Designing a nanobody against GABARAP

The target was gamma-aminobutyric acid receptor-associated protein, or GABARAP: MQNTFTADAVWNDKEMKWEYKDEHPFEKRRAEGEKIRKKYPDRVPVIVEKAPKARVGDLDKKKYLVPSDLTVGQFYFLIRKRIHLRPEDALFFFVNNVIPPTSATMGSLYQEHHEEDFFLYIAYSDESVYGA

The starting binder was this nanobody: EVQLQASGGGLVQAGGSLRLSCAASGSDVDVVQMAWYRQSPGKERELVAKSLGENTRAADSVKGRFTISNDAAKNTVDLQMNSLKPEDTAVYYCNALNLKDIDPKGGPDGVWGQGTQVTVSS

Predicted starting complex, target first:
């Protein structure tokens, strides 16, 4: 049987449970995201959370307002530093269960993948298969 | 905490050049962006140039005349201003945005240095 959790099976029975969405109702998130985009047109609001069962450090902060022209690769570097990863430790980002290219800008990633609340959601993990 | 100190302003004749410097001091921080802004009397503060890692960008009004760069020897982010015009007269401010200063609720826009006056006489 194929449904939303099996075709992209990496994520379906270990679907990301976003703490940010649990803590903030949709209407509040959308109002905030819309306000941010108006006030800071050069930047994009991003939620970053650890994937289920990932064996990496936690971030002390989930919400980031990043410059649109920052690359995904540059953002990887900043997050690795924030969670104190050693050079040999793996880190992978997932946007809609797909690893984004490091050469993409955060602005282009946002434009393609932001949710209806005007936030871009990124999960991180030490494994290249989300939820595994 | 990073602290920023801007310097290099002054009076210069039209067509002249100035180099502004922004010295950063304090503890290690995850700097995302360094930038120069300016504010003329009666106008809103506007972006002049920014540096994001190795990538730089200048506002259209100064493109080709102003260049932002890092000076590793001095630990500064500099703004070289050439072919200055009276319209460039303003207080110039440097700004550092680091990862933990990113607050989407309209909080701080990072760290600001004090301004340095640039006056271009005709």
């Amino acid at each position: 049987m194929q449904n939303t959790f099996t075709a992209d099976a990496v994520w379906n029975d270990k679907e990301m449970k976003w703490e940010y969405k649990d803590e903030h109702p949709f209407e509040k998130r959308r109002a905030e995201g819309e306000k941010i985009r108006k006030k800071y047109p050069d930047r994009v609001p991003v939620i970053v959370e650890k994937a289920p069962k990932a064996r990496v450090g936690d971030l002390d902060k989930k919400k980031y307002l990043v410059p649109s022209d920052l690359t995904v690769g540059q953002f990887y570097f900043l997050i690795r530093k924030r969670i104190h990863l050693r050079p040999e430790d793996a880190l992978f980002f997932f946007v809609n269960n797909v690893i984004p290219p490091t050469s993409a800008t955060m602005g282009s990633l946002y434009q393609e993948h932001h949710e209806e609340d005007f936030f871009l959601y990124i999960a991180y993990s030490d494994e290249s298969v989300y939820g595994a | 905490e990073v602290q920023l100190q801007a310097s290099g302003g002054g009076l210069v004749q039209a067509g002249g050049s100035l180099r502004l410097s922004c010295a950063a001091s304090g503890s290690d921080v995850d700097v995302v962006q360094m930038a120069w802004y300016r504010q003329s009397p009666g106008k809103e503060r506007e972006l002049v140039a920014k540096s994001l890692g190795e990538n730089t960008r200048a506002a259209d009004s100064v493109k080709g005349r102003f260049t932002i760069s890092n000076d590793a020897a001095k630990n500064t982010v500099d703004l070289q201003m050439n072919s200055l015009k009276p319209e460039d007269t303003a207080v110039y401010y440097c700004n550092a945005l680091n990862l933990k200063d990113i607050d989407p609720k309209g909080g701080p826009d990072g760290v600001w240095g004090q301004g340095t006056q640039v006056t271009v006489s005709s």

Both chains are numbered sequentially, without an antibody numbering scheme. The target's site included a strand running from Lys63 to Pro67, a loop bearing Asp69 and Leu70, and a helix from Gln74 to Arg82, with Tyr40 and Arg43 nearby. Every structure and binding effect here was inferred by computation, not observed. Each variant carried substitutions in the binder and was compared with the working design, the best one up to that point.

We begin with Arg57 to Ala, in CDR2, which left predicted binding flat. The arginine had formed a salt bridge with target Asp69, while alanine made no lasting contact. Binder Lys50 also paired with Asp69, perhaps making the second bridge dispensable. The starting design stayed.

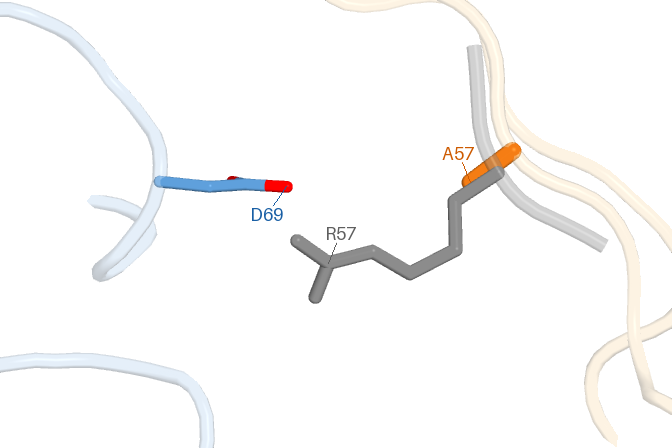
Arg57 to Ala beside target Asp69, with the old side chain gray, the new one orange and target residues blue. These views use one predicted model apiece and draw its polar contacts as dashes; the text goes by what most predictions agree on, which may be fewer bonds.

With Asp103 to Glu and Pro104 to Asp, in CDR3, the modelled bond with the target was stronger. Asp103 had only grazed target Lys61; the longer glutamate lay against Lys61 and Tyr64 and formed a salt bridge with Arg82. Asp104 gave up proline's packing on target Ile36 and Leu65 but gained a salt bridge and a backbone hydrogen bond with Lys63. Acids plausibly suited these basic neighbors, despite target Asp60 and Glu32 nearby. The pair entered the working design.

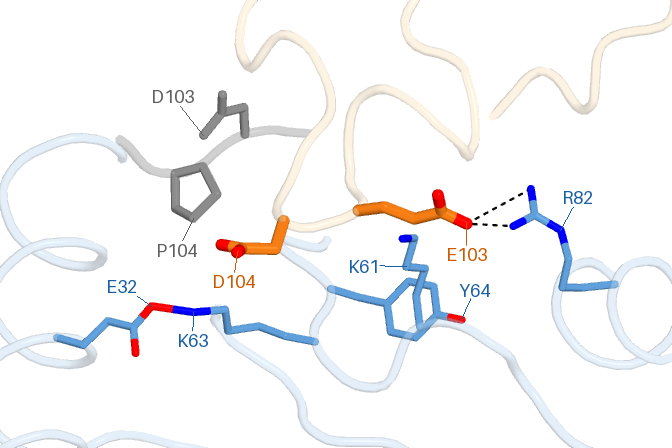
Asp103 to Glu and Pro104 to Asp, with the old binder overlaid on the new pose, among target Glu32, Lys61, Lys63, Tyr64 and Arg82.

Under Leu99 to Ile and Lys105 to Arg, computed binding held steady. Position 99 traded target Tyr64 for Leu78 and kept Arg82. Arg105 reached target Lys61, a new contact but between like charges. Neither was kept.

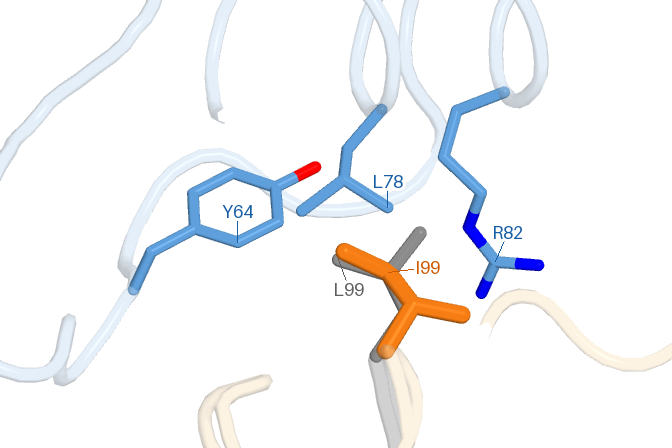
Leu99 to Ile near target Tyr64, Leu78 and Arg82.

Per the model, Leu52 to Arg with Glu103 to Asp probably impaired recognition severely. Leu52 had rested on target Pro67, Asp69 and Leu70, its backbone hydrogen-bonded to Gln74. No reliable pose emerged, so a charge on that largely nonpolar patch and a shorter acid at 103 both remained suspects.

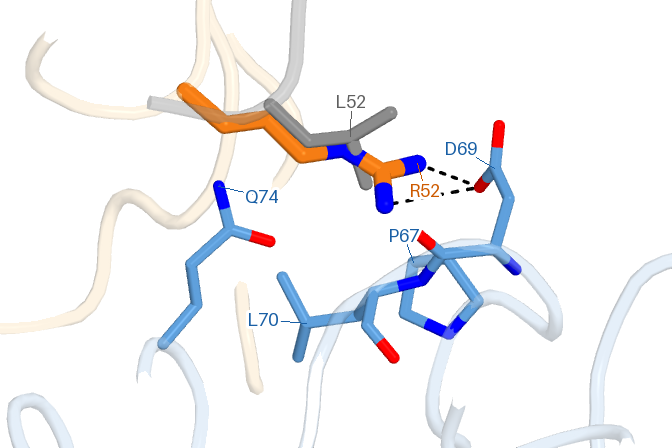
Leu52 to Arg, with target Pro67, Asp69, Leu70 and Gln74.

Introduced together, Leu52 to Ile and Leu97 to Val lowered predicted affinity. Ile52 lost target Pro67 and the hydrogen bond to Gln74. Leu97 had lain against target Arg43 and Pro67, whereas valine merely brushed Arg43. Binder Asp104 also lost its salt bridge. Shape and reach seemed to matter even among hydrophobic residues, and both leucines stayed.

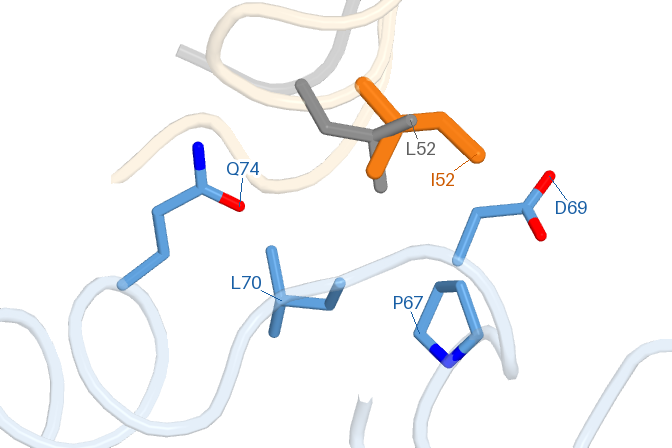
Leu52 to Ile, with target Pro67, Asp69, Leu70 and Gln74.

Leu97 to Glu, on its own, sent predicted binding sharply down. Although target Arg43 offered an opposite charge, the complex could not be placed with confidence. Leucine's nonpolar contact with Pro67 and Arg43 was probably worth more than a possible salt bridge.

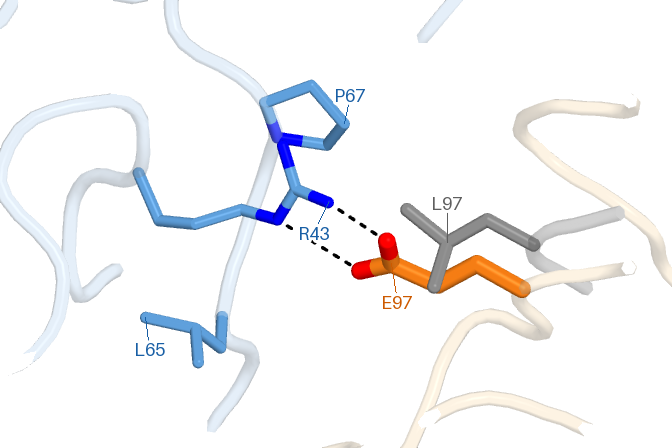
Leu97 to Glu near target Arg43, Leu65 and Pro67.

In the variant with Leu52 to Thr and Leu97 to Gln, the modelled bond was far weaker. Again there was no dependable pose. Both leucines touching target Pro67 had become polar, suggesting that even uncharged polar groups suited this patch poorly.

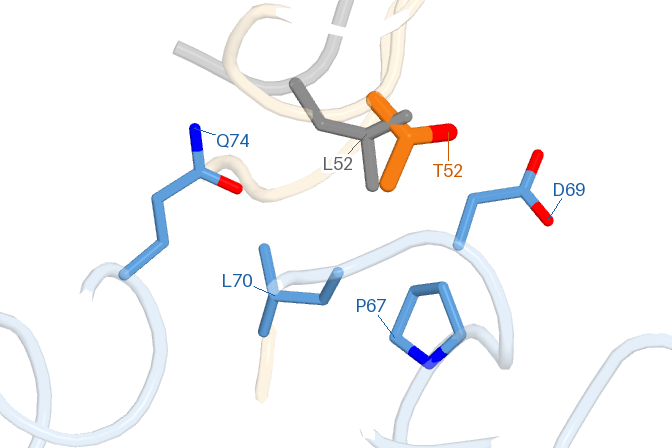
Leu52 to Thr, with target Pro67, Asp69, Leu70 and Gln74.

With Asp109 to Pro, computed binding deteriorated. The aspartate no longer had a steady partner in the working design, and proline only skimmed target Arg43. Next door, however, binder Pro108 lost its packing on target Tyr40, so a stiffer backbone may have displaced the loop. Asp109 stayed.

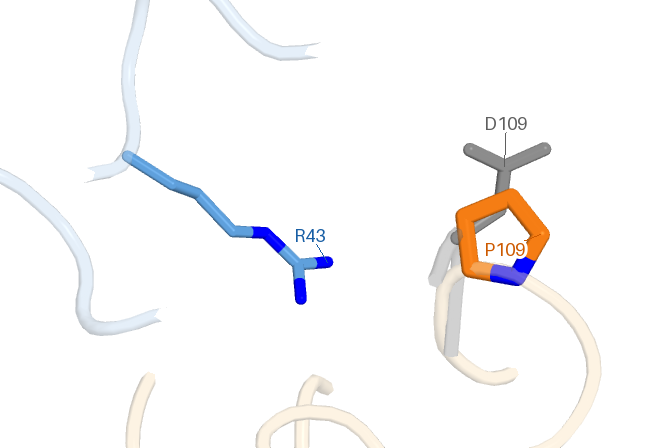
Asp109 to Pro beside target Arg43.

According to the model, Leu99 to Phe probably enhanced recognition. Leucine had touched target Tyr64 and Arg82; the ring kept both and added Leu78 and Ile79. A larger nonpolar side chain apparently filled the space between strand and helix better. Phe99 joined the working design.

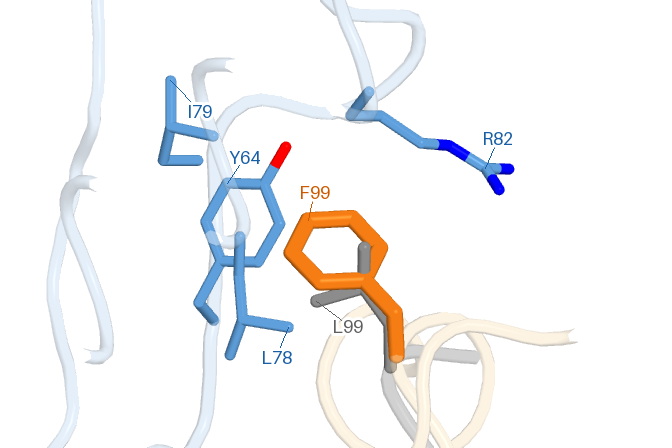
Leu99 to Phe among target Tyr64, Leu78, Ile79 and Arg82.

Val32 to Trp, in CDR1, greatly compromised predicted affinity. Valine had nestled against target Pro67, Leu70 and Leu78, and tryptophan yielded no trustworthy pose. There was probably too little room for the indole, so valine stayed.

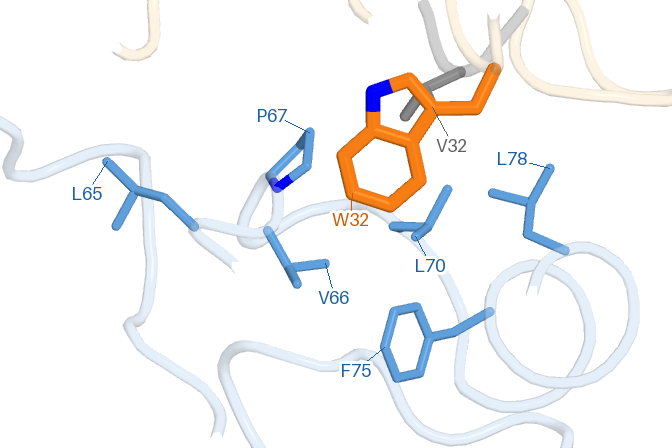
Val32 to Trp near target Leu65, Val66, Pro67, Leu70, Phe75 and Leu78.

Val31 to Pro with Gly53 to Leu moved predicted binding up. Position 31 lost a faint contact with target Leu78. Glycine had scarcely reached target Gln74, whereas Leu53 lay against both Gln74 and Leu78. That added packing may have outweighed contacts lost by binder Val32 and Phe99, though neither substitution was tested alone. Both were carried forward.

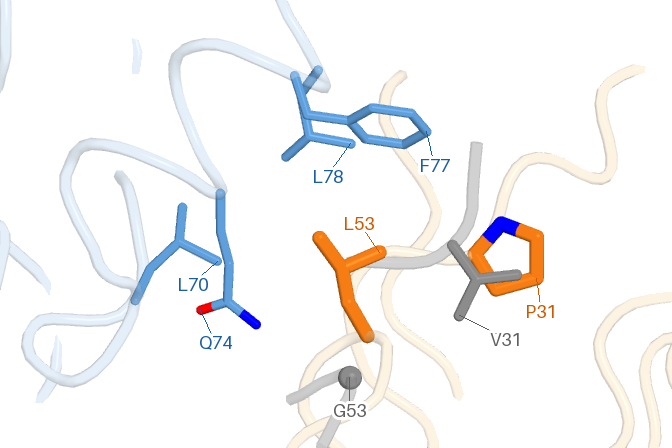
Val31 to Pro and Gly53 to Leu, with target Leu70, Gln74, Phe77 and Leu78.

In the variant with Leu53 to Tyr and Phe99 to Lys, the computed bond was much weaker. Tyr53 traded target Leu78 for Leu70. Lys99 lost target Tyr64 and Arg82 and brought its charge close to Lys81, whose salt bridge with binder Asp30 disappeared. Repulsion and lost packing could both have contributed, and the working design stood.

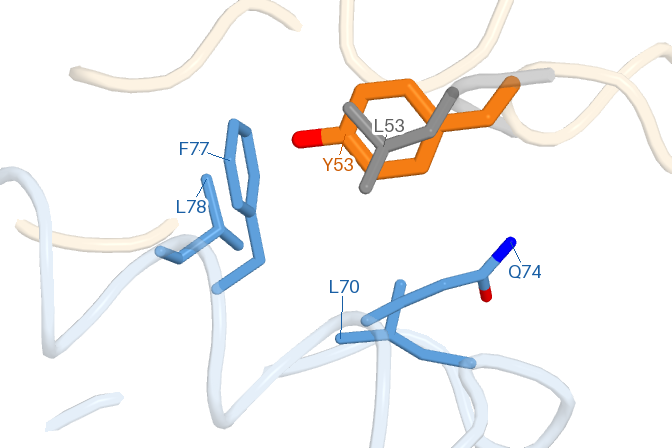
Leu53 to Tyr near target Leu70, Gln74, Phe77 and Leu78.

Under Pro108 to Glu, predicted binding stayed level. Glutamate preserved proline's packing on target Tyr40 and its backbone hydrogen bond to Arg43, and added a hydrogen bond to Tyr40. That bond may only have replaced one with water. Proline was retained.

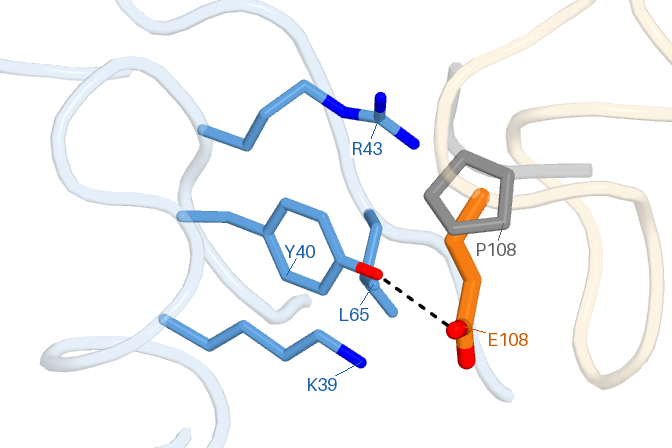
Pro108 to Glu near target Lys39, Tyr40, Arg43 and Leu65.

In the model, Gly107 to Asn probably enhanced recognition. Neither residue made lasting contact with the target, so the contacts offered no explanation; an effect on the shape of CDR3 was only a guess. Asn107 entered the working design.

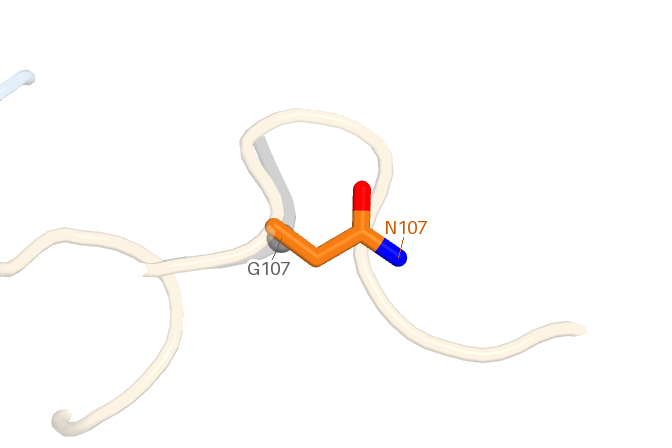
Gly107 to Asn, with no target residue close enough to draw.

Introduced together, Leu52 to Arg and Phe99 to Leu cut predicted affinity steeply. Arg52 gained a salt bridge and a hydrogen bond with target Asp69 but lost Pro67. Leu99 kept only target Arg82, and binder Leu53 slipped off Leu78. The new polar contacts apparently could not repay the lost packing, and neither substitution was kept.

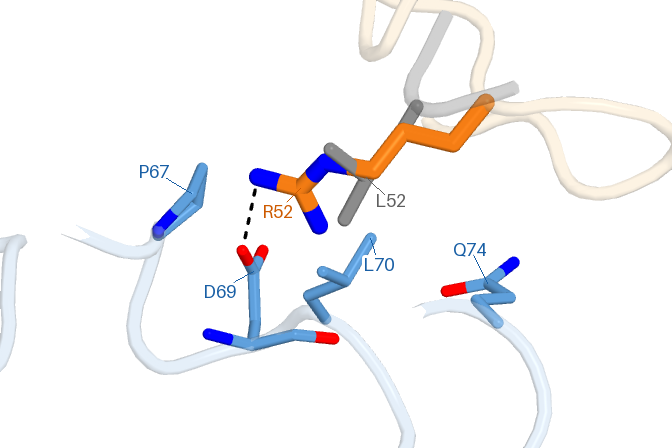
Leu52 to Arg, with target Pro67, Asp69, Leu70 and Gln74.

The best design therefore carried Val31 to Pro, Gly53 to Leu, Leu99 to Phe, Asp103 to Glu, Pro104 to Asp and Gly107 to Asn. It was predicted to bind far better than the start, through a confidently modelled interface.

Its sequence was: EVQLQASGGGLVQAGGSLRLSCAASGSDVDPVQMAWYRQSPGKERELVAKSLLENTRAADSVKGRFTISNDAAKNTVDLQMNSLKPEDTAVYYCNALNFKDIEDKGNPDGVWGQGTQVTVSS

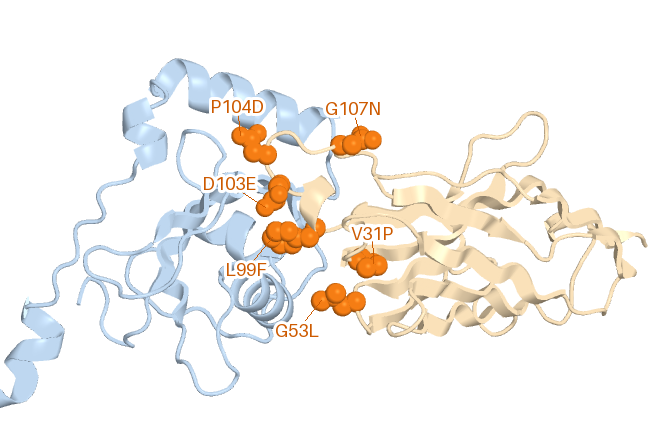
The final complex, with the target pale blue, the binder pale orange and side chains that differ from the start as orange spheres.

So what did this target want? The predictions favored a well-fitted nonpolar center: binder leucines at 52 and 97 on target Pro67, phenylalanine at 99 between Tyr64 and Leu78, leucine at 53 against the helix, and a small valine at 32. Around it, they favored acids at binder positions 30, 103 and 104, near target Lys81, Arg82, Lys61 and Lys63, while binder Lys50 paired with Asp69. Asparagine at 107 helped for reasons unknown, and positions 57 and 108 tolerated the changes tried.

The predictions argued against tryptophan at 32, glutamate at 97 and proline at 109. They also disfavored polar or charged residues at 52 and 99, although those were only tried alongside other substitutions.